Interviewer: The target is a bacterial LysR family transcriptional regulator, possibly just one domain of it.

Target sequence: MVERTPRLRIIAATIGPGKANLLEHIAEERSISEAARQMKMSYKRAWQLIEALNTTFRRPLVESVAGGTQGGGSRLTPTGKRVLALYRELCAQSEAAGERELRALHRLLKTKPKPSAAKARR

Starting minibinder: MTITLEEFIALLGDPDDPEPLSARVLRMIAADVEFNGTPPIPPGVLTREEFIAAARRFADELEAQ

Designer: Every structure and outcome here comes from computational prediction, not from a laboratory measurement.

Interviewer: Do P18->N and D32->K together improve on the starting binder?

Designer: No, predicted binding declines sharply, leaving no reliable pose. In helix 2, binder D32 hydrogen-bonds to target Y43 and the backbone of target I32 and S33, while loop residue P18 only grazes target K44. Lysine cannot accept those bonds, a plausible cause, though the edits aren't separated.

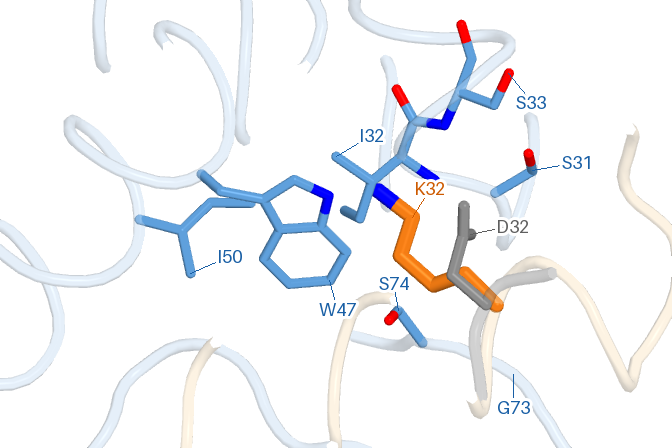
D32->K overlaid on the parent's pose near target I32, S33 and W47, with the old side chain gray, the new orange and target residues blue. In every panel, a dashed line is a polar contact in that particular model; a bond that most other predictions lack is treated as absent in the text.

Interviewer: What happens to binding with N36->H?

Designer: It is predicted to stay put. This helix 2 position goes from brushing target R30 and S31 to bonding with the former's backbone and resting against the latter, without evident benefit. The parent sequence stays.

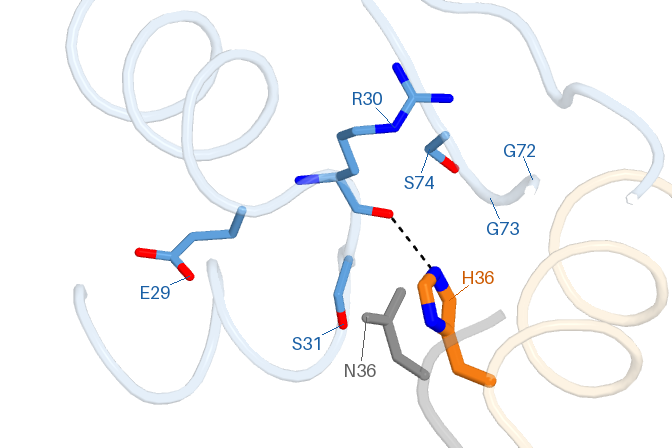
N36->H beside target R30 and S31.

Interviewer: Would L12->D with A31->Y hold the target more firmly?

Designer: No, far less firmly in the prediction, with no dependable pose. Binder L12, in helix 1, lies against target Y43 and makes a backbone bond with target K44; binder A31 makes one with target G73. Either lost hydrophobic contact or tyrosine's bulk could be responsible.

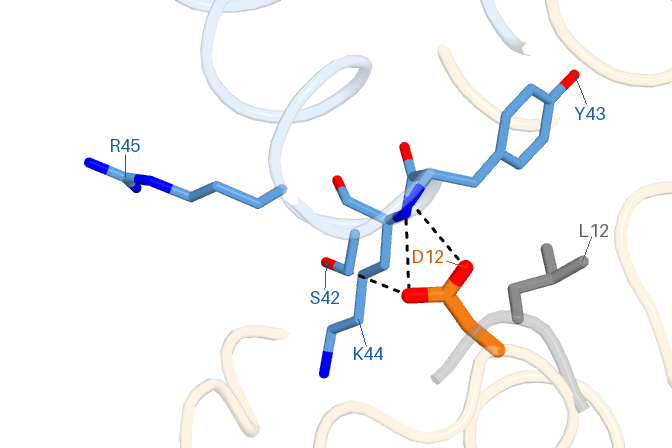
L12->D near target Y43 and K44.

Interviewer: D32->I with E34->D: good idea or bad for binding?

Designer: Bad; modelled binding drops steeply and the placement becomes uncertain. Isoleucine cannot make binder D32's side-chain hydrogen bonds. Binder E34 hardly reaches target G67, so I suspect position 32, without proof.

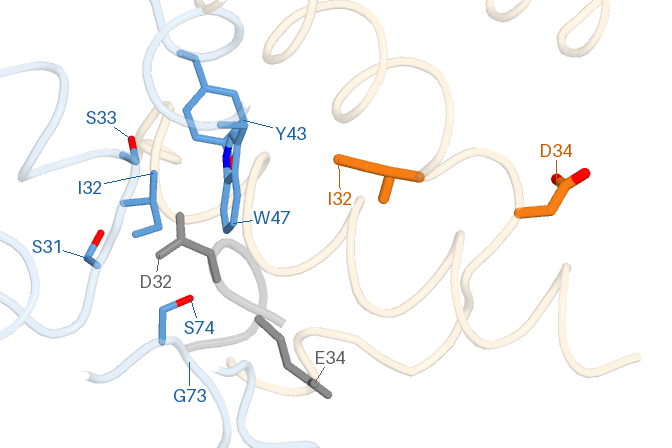
D32->I and E34->D overlaid on the parent's pose near target S33, Y43 and W47.

Interviewer: Is I9->N beneficial, detrimental or neutral?

Designer: Beneficial, as predicted, so it enters the parent sequence. This helix 1 residue trades packing against target K44 for a hydrogen bond, which may suit lysine's polar tip. Binder R24 also gains a salt bridge with target E51 and contact with target T55, while binder D32 loses its contact with target I32 and bond to target Y43.

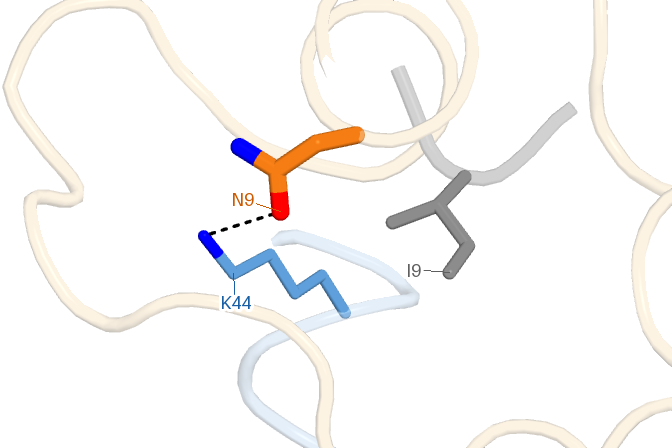
I9->N beside target K44.

Interviewer: Do D32->N and N36->Y improve on that parent?

Designer: No, computed binding is on a par, and neither is kept. Binder D32 now sits against target W47 and bonds to target S64 and S74. Asparagine preserves all that and adds a bond to target G73's backbone, while tyrosine at binder 36 loses one there. Position 32 apparently needs hydrogen bonding more than charge.

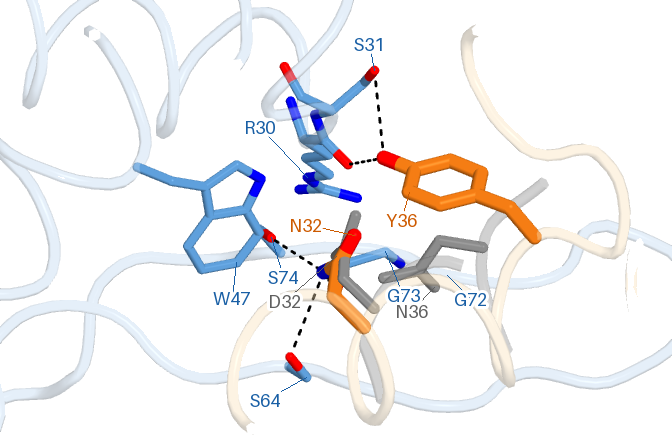
D32->N and N36->Y near target W47, S64, G73 and S74.

Interviewer: What if we introduce I29->A and F35->H?

Designer: Predicted binding decreases greatly, and no credible pose emerges. In helix 2, binder I29 nestles against target Y43 and W47, and binder F35 against target A66. One edit shrinks a hydrophobic contact and the other makes one more polar; either could hurt.

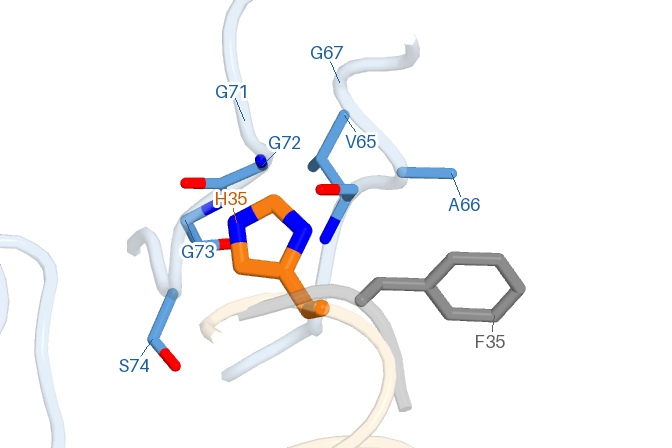
F35->H overlaid on the parent's pose near target A66.

Interviewer: Would V25->F with M28->F grip more firmly?

Designer: No, less firmly, by the prediction. Both helix 2 residues leave target E51: binder F25 reaches target Y43 and W47, and binder F28 moves to target I32 and V62 through S64. The pose shifts, and despite new hydrogen bonds elsewhere, binder L12 loses its hold on target Y43 and K44. The rings may be too bulky for the original seating.

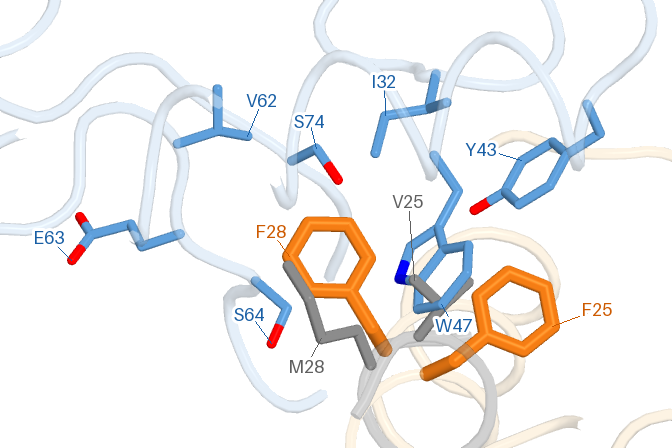
V25->F and M28->F near target Y43, W47 and V62.

Interviewer: Is M28->Y with D32->L a good idea?

Designer: A bad one; expected binding plunges, with no trustworthy pose. Tyrosine puts a rigid ring where flexible binder M28 fits against target W47 and E51, and leucine cannot bond to target S64 and S74. Both are possible culprits.

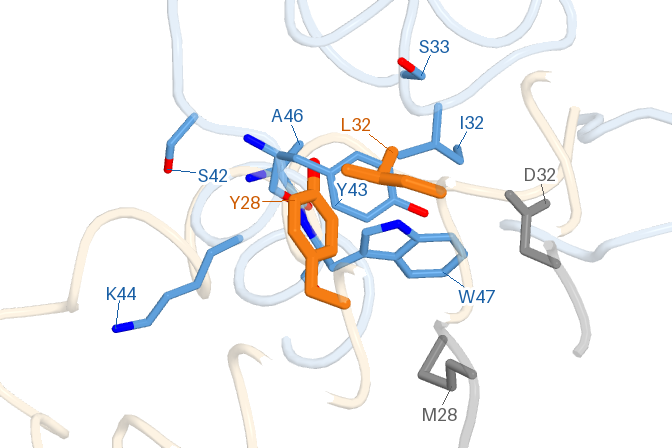
M28->Y and D32->L overlaid on the parent's pose near target Y43 and W47.

Interviewer: How would you label L12->Q?

Designer: Strongly detrimental in the prediction, which finds no settled pose. This time the edit stands alone. Glutamine could still make the backbone bond to target K44, so leucine's hydrophobic contact with target Y43 is probably what matters.

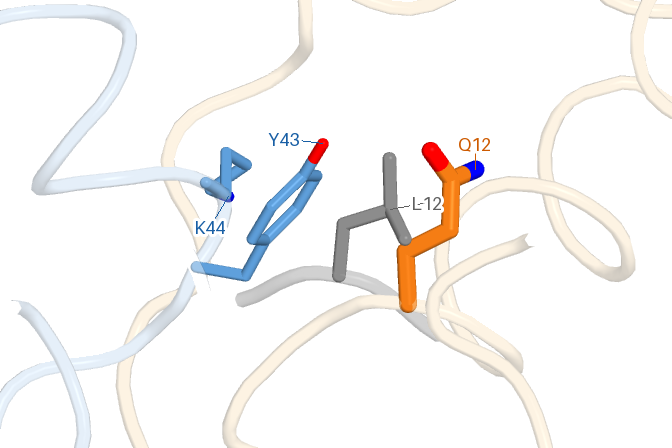
L12->Q beside target Y43 and K44.

Interviewer: Does L12->N with P20->R improve binding?

Designer: No, modelled binding declines heavily, without a reliable pose. Asparagine again offers target Y43 a polar partner. Binder P20 only skims target K44 and Q48, but arginine there could loosen the loop or repel the lysine.

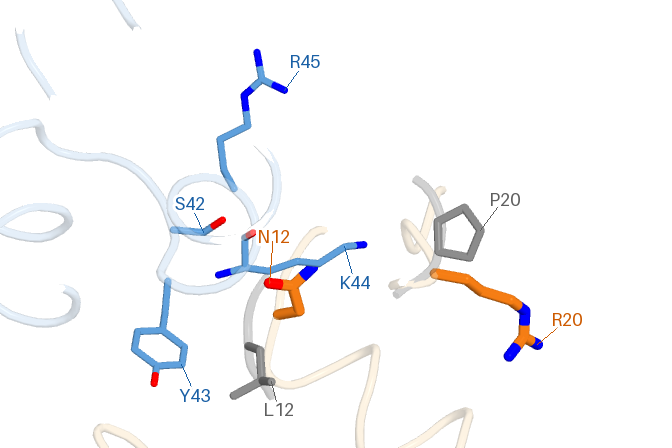
L12->N and P20->R overlaid on the parent's pose near target Y43 and K44.

Interviewer: What happens with L12->E?

Designer: Predicted binding falls drastically, and the pose is again unresolved. A negative charge might seem attractive near target K44, but it apparently cannot replace leucine against target Y43.

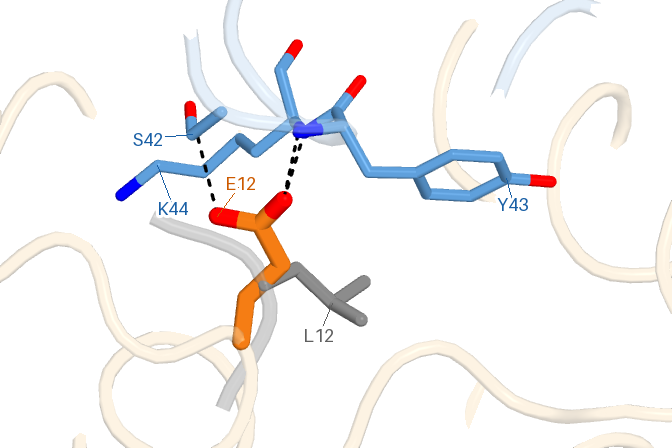
L12->E near target Y43 and K44.

Interviewer: Would E19->D with V25->A hold on more firmly?

Designer: Yes, far more firmly in the prediction, and both join the parent sequence. Binder loop residue 19 keeps its backbone bond to target K44 and swaps packing on target Q48 for another backbone bond. Binder A25 still touches target E51, as valine did. Shorter side chains may allow closer seating, but neither edit can be credited alone.

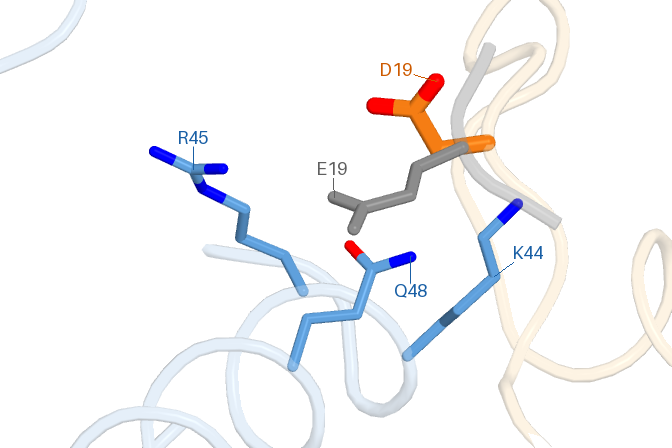
E19->D near target K44, R45 and Q48.

Interviewer: R24->Q: good or bad?

Designer: Neither, really; computed binding holds steady, and the parent keeps arginine. Glutamine in helix 2 still touches target E51 but loses target T55. Binder L12's packing on target K44 and binder A25's on target E51 also lapse. The positive charge looks dispensable.

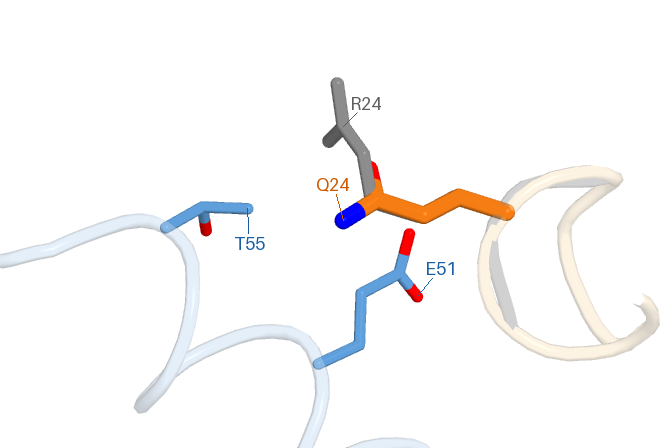
R24->Q beside target E51 and T55.

Interviewer: Which label fits I29->F?

Designer: Severely detrimental, as modelled, with no convincing pose. Isoleucine fits against target Y43 and W47, and phenylalanine is hydrophobic too, so shape seems to be the problem. Together with the earlier alanine pair, this suggests a narrow size tolerance.

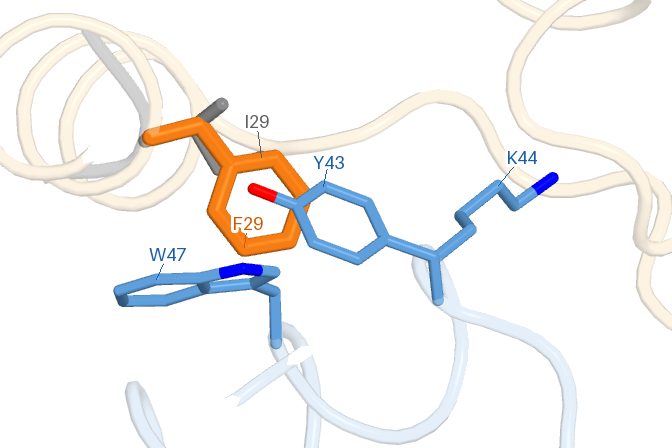
I29->F overlaid on the parent's pose near target Y43 and W47.

Interviewer: Do G13->K and M28->E improve on the parent?

Designer: No, predicted binding declines sharply and no clear pose survives. Binder M28 lies against target W47, E51 and N54, so glutamate would put like charges together. Binder G13, in the loop, just brushes target S42 and K44, where lysine could do the same. The round cannot separate these effects.

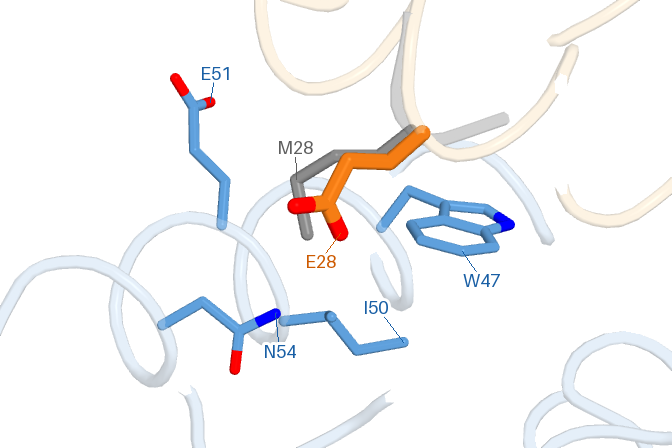
M28->E overlaid on the parent's pose near target W47, I50, E51 and N54.

Interviewer: What happens with D14->T and V33->I?

Designer: Predicted binding increases, and both are kept. Before and after, binder loop position 14 scarcely meets target S42, and helix 2 position 33 scarcely meets target Y43, so their own contacts don't explain it. The effect may be indirect: binder P20 gains a backbone bond to target Q48, and binder P40 gains contact with target S33.

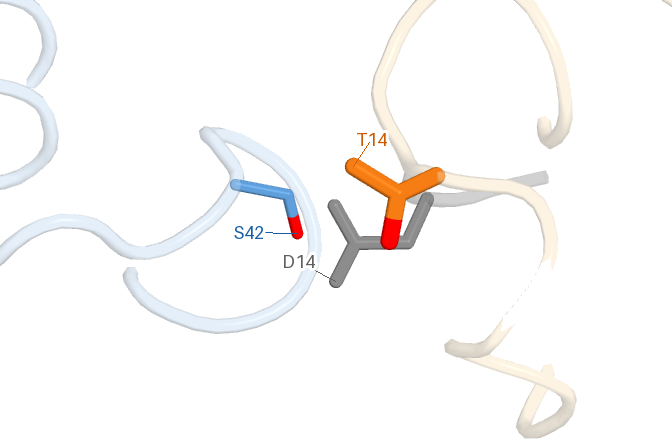
D14->T beside target S42.

Interviewer: Which design comes out best overall?

Designer: The one carrying I9->N, D14->T, E19->D, V25->A and V33->I, predicted to bind far better than the start, with a confidently modelled interface.

Final sequence: MTITLEEFNALLGTPDDPDPLSARALRMIAADIEFNGTPPIPPGVLTREEFIAAARRFADELEAQ

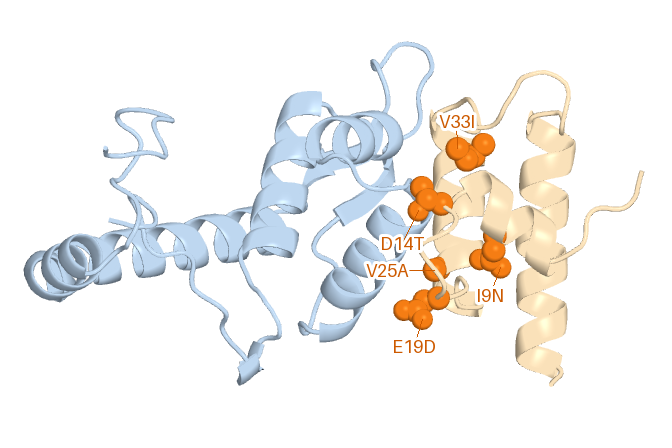
The final complex, with the target pale blue, the binder pale orange and side chains differing from the start as orange spheres.

Interviewer: So what does this target want from a binder?

Designer: The predictions favor aliphatic side chains against target Y43 and W47: binder L12 on the tyrosine, I29 on both, and flexible M28 on the tryptophan. Positions 12 and 29 have the clearest evidence, because single edits there are so damaging.

Around that core, they favor polar contacts. Binder D17 forms a salt bridge with target K44, the binder backbone at 19 and 20 bonds to target Q48, and binder S22 bonds to target E51. Asparagine beats isoleucine at binder 9, although it ends up simply packing against target K44. Binder 32 suits aspartate or asparagine, bonding to target S64 and S74. Aspartate at binder 19 and alanine at 25 are favored as a pair, while 24 and 36 tolerate some change.

The predictions argue against polar residues at binder 12 and phenylalanine at 29. On weaker evidence from paired edits, avoid rings at 25 and 28, glutamate at 28, and lysine or hydrophobic residues at 32.